A minibinder against a Pseudomonadota thioesterase

The surface that the binder covered on this Pseudomonadota thioesterase consisted mainly of a helix and a neighbouring beta strand. The helix offered a patch of small side chains to pack against, and the strand offered backbone groups for hydrogen bonding. All structures and outcomes described here were computed, and none came from an assay.

Target sequence: MGDKYPLVECNRSWLYQCTLLDSAVGCAIQTQLPKGKGYTTLEIKVNMMRPLTQELPVIRAEGRTLHVGRQTAVAEGKIIGVDGKVYAHATTTCLIFDI

Starting binder sequence: MKLSKEKLDKLKKLASELKGDPRKALELARELNKIYEPFDEVIIEQYLPNKKMILRMINKDYEITFIIDKDGNVTIKEEKL

Predicted starting complex, target first:
């Protein structure tokens, strides 16, 4: 019964998933910047691969850096369920600047 | 964790706001960057049955965990890996 109504949860979950992914990858990048540096997102691409269902008790967003250079940073994010499946994947490119 | 009470309270306040706005994690990360070596992985977990949120920041040496319960109370743990 619950898995027959993914649209209601998907609409809210979609936005929430993007927010979690953006936060996770941004945090990873932010902690790796030298003092006096900030970042702004140039792009983020999110692939929604599987709908979140109410059967999943935990929504997990993982973010990690792939590259942190002098002017650019790249990071990868994933929404992973307790079943080990990837529900969404993201990549982001960020610009690094002096604050 | 080797933080002053003032800094610990600031971290807890920022973490408590994550449930309403996950983007507050960025402000929390900036404060941690002043104190800790860089983290290369960040994990945000939302527990749906008990409405708990966990934020984990991980590098090769240690993991810092923020546990935000349903009422907004924050527990901070540091664990060597």
């Amino acid at each position: 019964m619950g898995d027959k109504y993914p649209l209601v949860e998907c609409n809210r979950s979609w936005l929430y998933q993007c927010t979690l992914l953006d936060s996770a990858v941004g945090c990873a990048i932010q902690t790796q910047l030298p003092k006096g540096k900030g970042y702004t997102t140039l792009e983020i691409k999110v692939n929604m691969m599987r709908p979140l269902t109410q059967e999943l008790p935990v929504i997990r967003a993982e973010g990690r850096t792939l590259h942190v250079g002098r002017q650019t940073a790249v990071a990868e994010g994933k929404i992973i369920g307790v079943d080990g499946k990837v529900y969404a994947h993201a990549t982001t490119t960020c610009l690094i600047f002096d604050i | 964790m080797k933080l002053s009470k003032e800094k610990l309270d600031k971290l807890k306040k920022l973490a408590s706001e994550l449930k309403g706005d996950p983007r507050k994690a960025l402000e929390l990360a900036r404060e941690l960057n002043k104190i800790y070596e860089p983290f290369d992985e960040v994990i945000i977990e939302q527990y749906l049955p008990n409405k708990k949120m966990i934020l984990r920041m991980i590098n090769k040496d240690y993991e810092i965990t923020f546990i935000i319960d349903k009422d907004g109370n924050v527990t901070i743990k540091e664990e060597k890996l």

In the 81-residue starting design, the binder's first strand paired with the target through the backbones of Asp40, Val42, Ile44 and Gln46, and Leu48 continued the pairing into a loop. Val42 and Ile44 also rested against the target helix, as did the binder's second helix, while binder Glu45 formed a salt bridge with target Arg60. Each variant was made from the best design so far and compared with it.

The first swap, P38K, underperformed in silico. Lysine lay against target Gln32, as the loop proline had, but binder Leu26 lost its packing with target Gly26 and Cys27, and binder Asp40 lost its backbone bond to target Thr65. The rigid proline may have helped position these neighbours in the starting design.

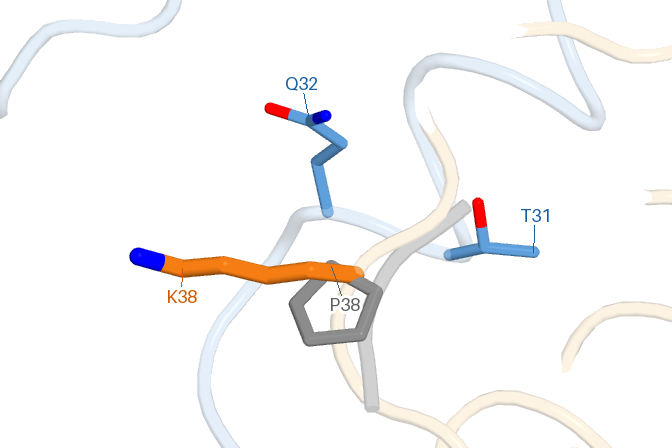
P38K beside target Thr31 and Gln32, with the old side chain gray, the new one orange and target residues blue. Each close-up shows one of several predicted models, with close polar atoms joined by dashes; the discussion ignores those that don't recur across predictions.

For F39Y, the predicted effect was negative. Both aromatic residues sat against target Thr31 and hydrogen-bonded through the backbone to Thr31 and Gln32, so the contacts did not explain the cost of adding a hydroxyl to this loop.

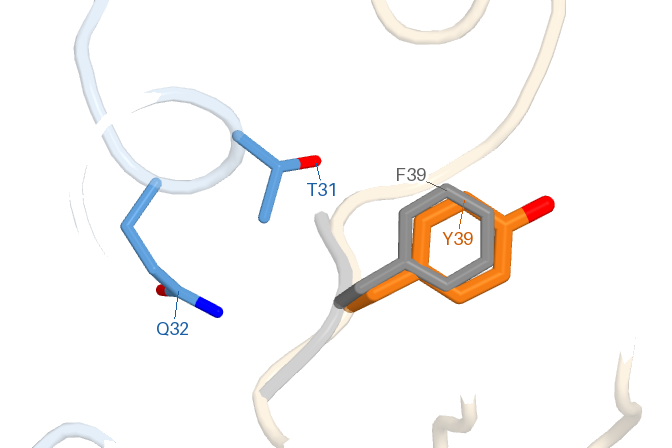
F39Y beside target Thr31 and Gln32.

L26N left the prediction essentially unchanged and was not kept. In the binder's second helix, leucine had packed against target Gly26, Cys27 and Tyr39. Asparagine instead hydrogen-bonded to that tyrosine and the Cys27 backbone, suggesting a roughly even trade of nonpolar for polar contact.

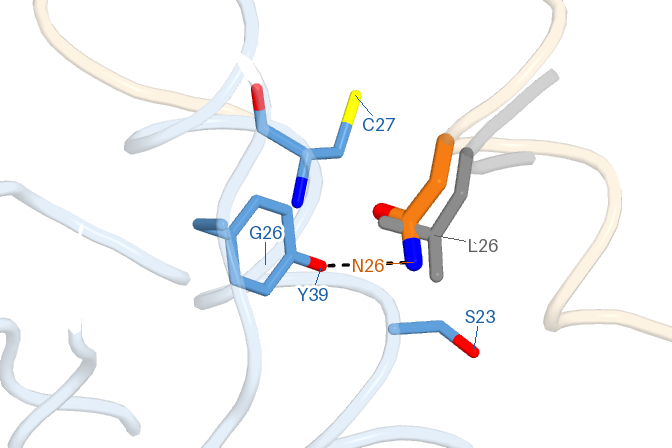
L26N with target Gly26, Cys27 and Tyr39.

L26F was likewise neutral in silico, and leucine stayed. The larger ring only grazed target Cys27 and Gln30, and binder Ala29 and Arg30 lost their packing with Gln30. New contact between binder Gln46 and target Leu20 may have compensated.

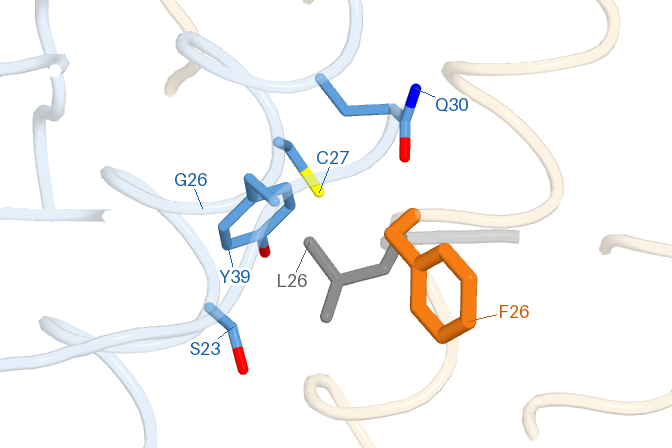
L26F with target Cys27, Gln30 and Tyr39.

L48P outperformed the starting design in silico and became the best design so far. Proline, lacking an amide hydrogen, gave up leucine's backbone bond to target Pro57, along with its packing against Pro57 and Ile59. These losses did not explain a gain, although binder Arg56 also moved away from target Arg60, possibly easing repulsion.

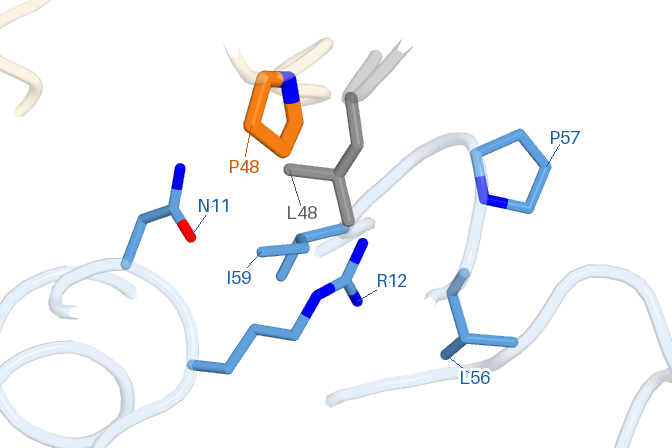
L48P near target Asn11, Pro57 and Ile59.

With Q46H added, the design was less likely to bind, by the model. Histidine preserved glutamine's contacts with target Tyr16 and the Ile59 backbone. The cost may have arisen elsewhere, since binder Ile44 lost contact with target Leu20 and binder Arg56 again approached target Arg60.

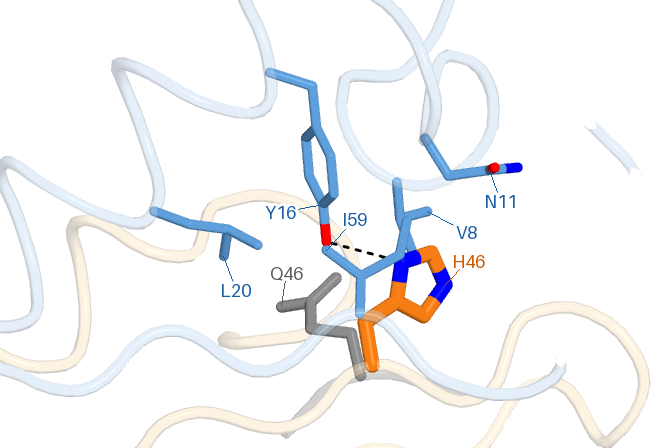
Q46H near target Tyr16, Leu20 and Ile59.

The variant L26E/I44V underperformed in silico. Glutamate hydrogen-bonded to target Tyr39 but gave up leucine's packing against Cys27 and Gln30. On the binder strand, the shorter valine still reached target Ala24 but no longer Leu20 or Ser23. Either loss could have been responsible.

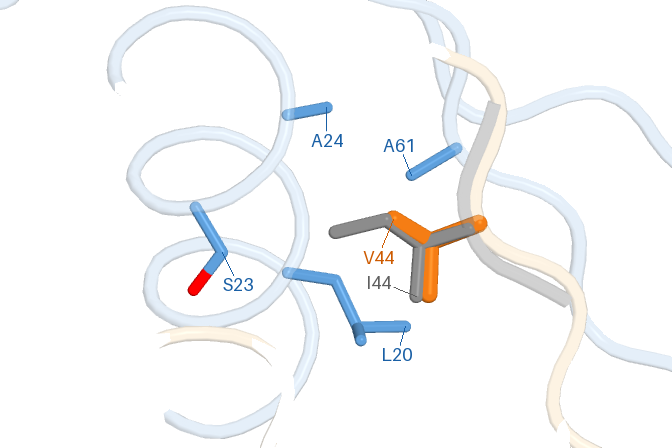
I44V with target Leu20, Ser23, Ala24 and Ala61.

Y36G/P38K/P48L had a positive predicted effect, and all three loop swaps were carried forward. The restored Leu48 regained its backbone bond to target Pro57 and nestled against Asn11, Arg12 and Ile59. Binder Lys38 replaced packing against target Gln32 with a hydrogen bond to its backbone, while position 36 made no lasting contact before or after. Lys38 and Leu48 had each fared worse than proline earlier, so context apparently mattered, perhaps through the flexibility of Gly36, but no swap could be credited alone.

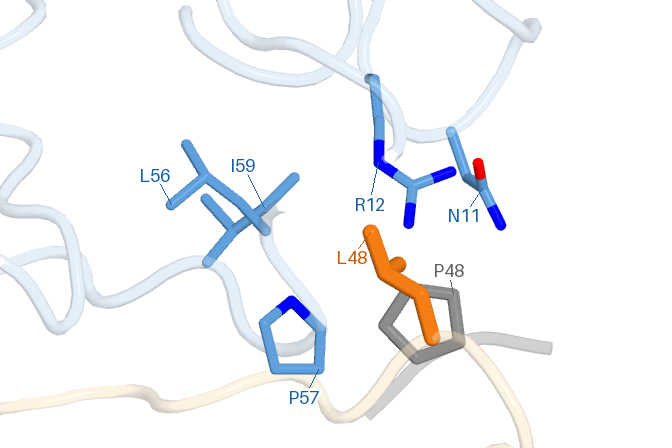
P48L among target Asn11, Arg12, Pro57 and Ile59.

R23S/I44S made the design much less likely to bind, by the model. Binder position 23 lost its packing against target Thr19 and its backbone hydrogen bond to target Ser23. Binder Ser44 still paired with target Ala61 but no longer covered the target's Ser23 and Ala24, suggesting that strand pairing could not make up for the lost contacts.

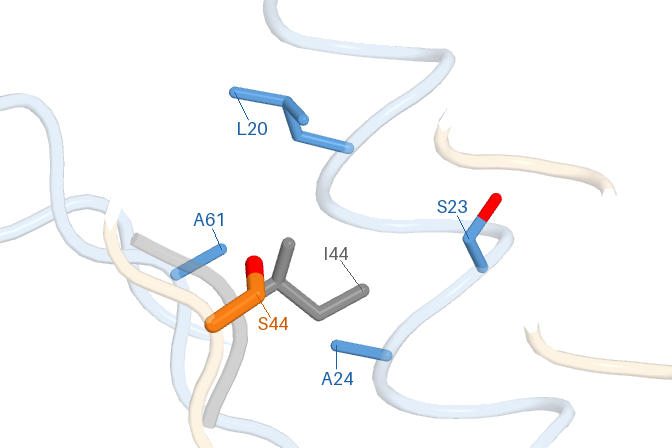
I44S with target Ser23, Ala24 and Ala61.

The predicted effect of E41Q/M57Y was negative. Glutamine removed a like-charge encounter with target Glu62 but made little contact in return. Tyrosine, on the binder's second strand, only brushed target Cys27 and Thr31, as methionine had. The contacts offered no clear cause.

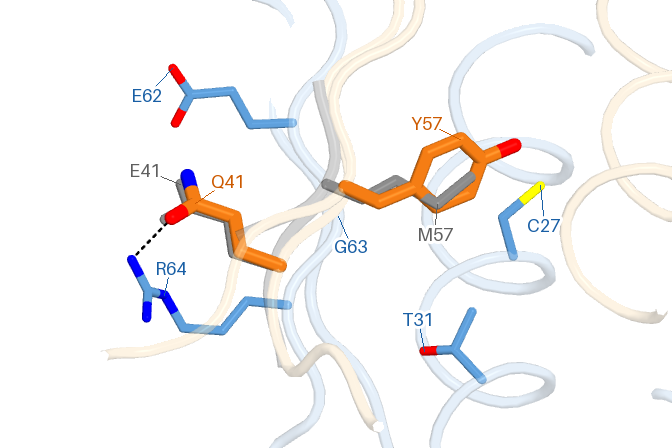
E41Q/M57Y near target Cys27, Thr31, Glu62 and Arg64.

K38Q/D40S/V42N underperformed by a wide margin in silico. All three positions kept their hydrogen bonds to the target backbone. Asn42, however, lost valine's contact with target Ala28 and placed a polar amide against Ala24 and Cys27. Burying that amide was a plausible penalty, though the other swaps may have contributed.

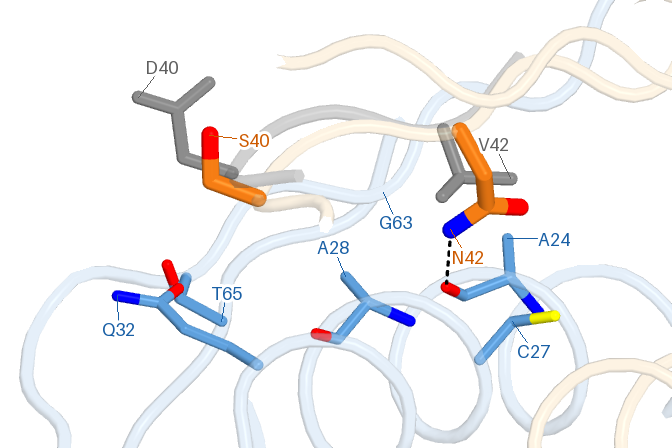
D40S/V42N with target Ala24, Cys27, Ala28, Gly63 and Thr65.

M57L made no appreciable difference to the prediction, and methionine was retained. Both side chains only skimmed target Cys27 and Thr31, consistent with a position at the margin of the interface.

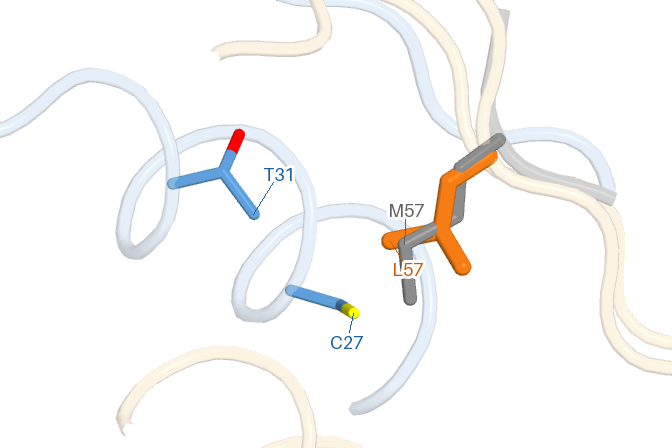
M57L near target Cys27 and Thr31.

For P22L/N33E/D40A, the predicted effect was strongly negative. Leu22 still lay against target Tyr16 and Leu20, but the binder backbone lost its hydrogen bonds to target Ser23. Glu33 lost asparagine's bonds to the backbone of target Thr31 and Leu33, probably because a carboxylate cannot donate hydrogen bonds as an amide can. Ala40 preserved the pairing with target Thr65, so the visible damage lay along the binder helix.

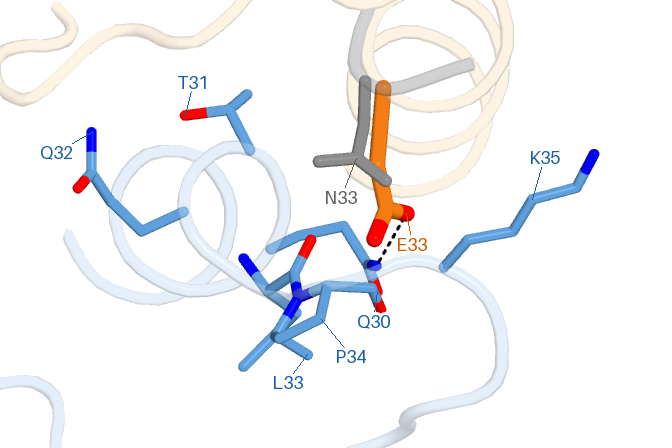
N33E beside target Gln30, Thr31 and Leu33.

By the model, A25L/L26K/A29L was far less likely to bind. Both new leucines pressed against target Cys27, while lysine left target Gly26 and Cys27 for Tyr39. Distant contacts disappeared, including the backbone bond between binder Asp40 and target Thr65. Extra bulk between the helices may have shifted the whole binder.

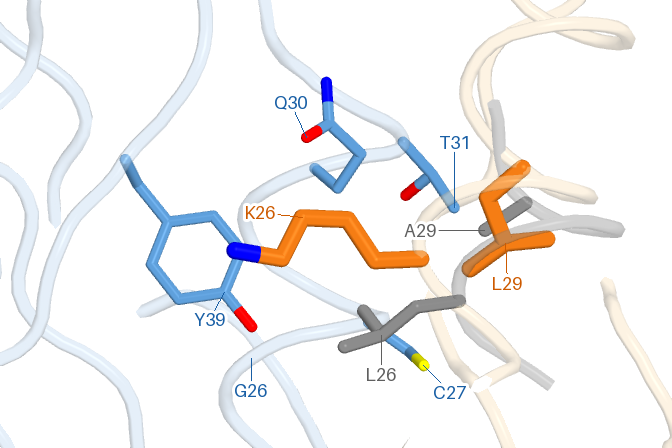
L26K/A29L with target Cys27, Gln30, Thr31 and Tyr39.

F39Y/Q46H outperformed the best design so far in silico, and both swaps were kept. Binder Tyr39 reproduced phenylalanine's contacts with target Thr31 and Gln32. His46 retained glutamine's bonds to target Tyr16 and Ile59 and added packing against Asn11. Each swap had been unfavourable alone in an earlier design, so the gain presumably depended on their combination or on the intervening loop changes.

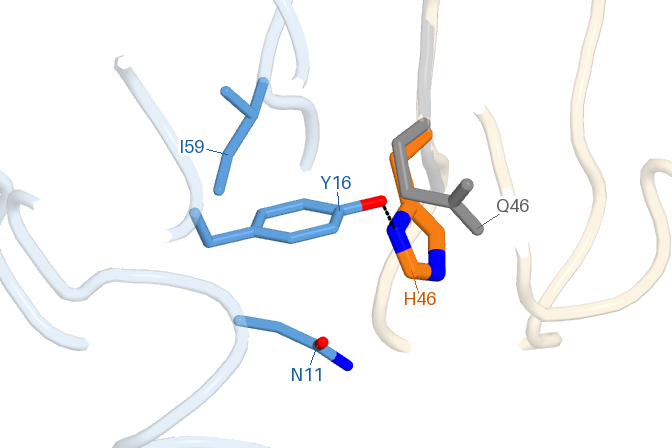
Q46H with target Asn11, Tyr16 and Ile59.

R23K/K38L had a large negative predicted effect. Lys23 kept the positive charge but lost arginine's contact with target Thr19, and binder Pro22 shifted from target Tyr16 and Leu20 onto Thr19. Leu38 lay against target Gln32 without lysine's hydrogen bond to its backbone. The effects of the two swaps could not be separated.

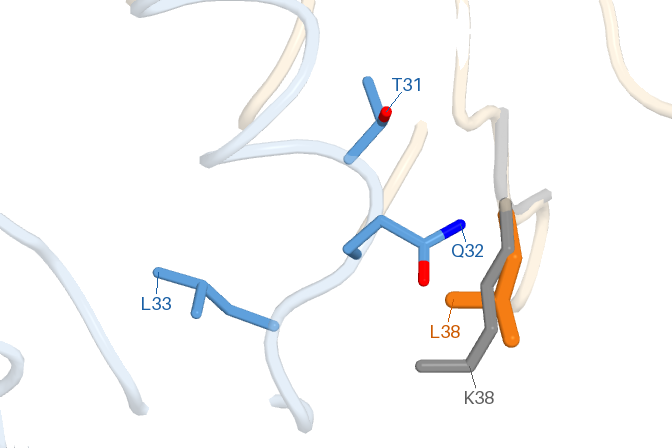
K38L beside target Thr31, Gln32 and Leu33.

A29L/D40P/V42I underperformed heavily in silico. Leu29 exchanged contact with target Gln30 for Thr31, Ile42 lost valine's contact with target Ala24, and Pro40 kept the backbone bond to target Thr65. Binder Asn33 and Tyr39 also lost hydrogen bonds, suggesting that added bulk or a stiffened backbone had disturbed the fit.

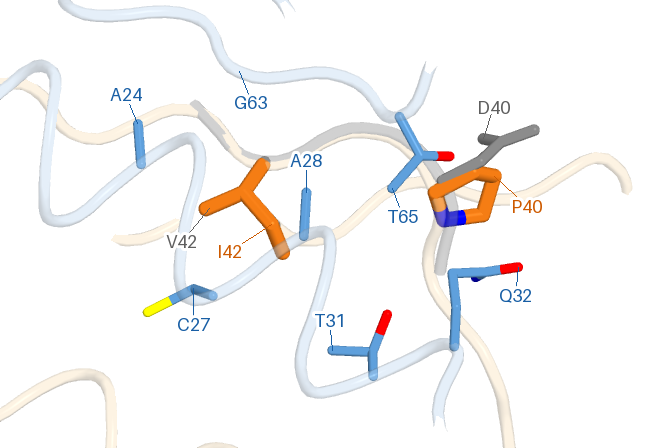
D40P/V42I with target Ala24, Cys27, Ala28 and Thr65.

The best design overall carried Y36G/P38K/F39Y/Q46H. By the model, it was far more likely to bind than the starting design, and its interface was predicted with confidence.

Final binder sequence: MKLSKEKLDKLKKLASELKGDPRKALELARELNKIGEKYDEVIIEHYLPNKKMILRMINKDYEITFIIDKDGNVTIKEEKL

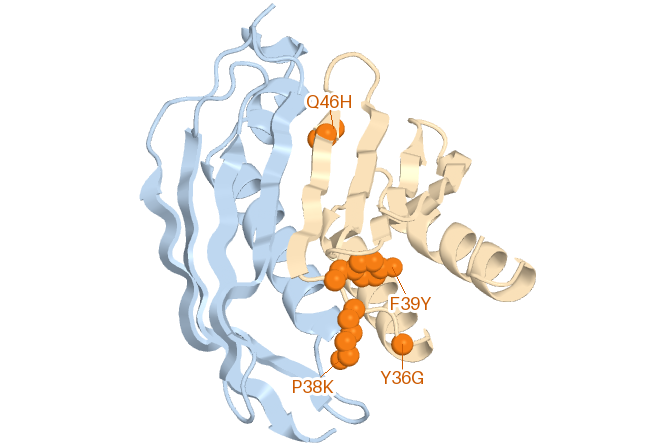
The final complex, with the target pale blue, the binder pale orange and side chains that differ from the start as orange spheres.

Taken together, the predictions favoured a binder that paired its backbone with the target at binder positions 40, 42, 44, 46 and 48 and covered the target helix with the nonpolar Val42 and Ile44. Along this stretch, the favoured design placed Glu45 against target Arg60, His46 against target Tyr16 and Asn11, and Leu48 against target Ile59. On the binder helix, it kept Pro22 and Arg23, small alanines at 25 and 29, and a hydrogen-bond donor, Asn33, facing the target backbone.

Binder position 26 tolerated asparagine or phenylalanine, and position 57 tolerated leucine, while the preferred residues at 38, 39, 46 and 48 depended on their surroundings. The predictions argued against polar side chains at 42 and 44, a shorter one at 44, added bulk at 25, 29 and 42, and charge at 26 and 33, although each of these warnings came from variants with several swaps.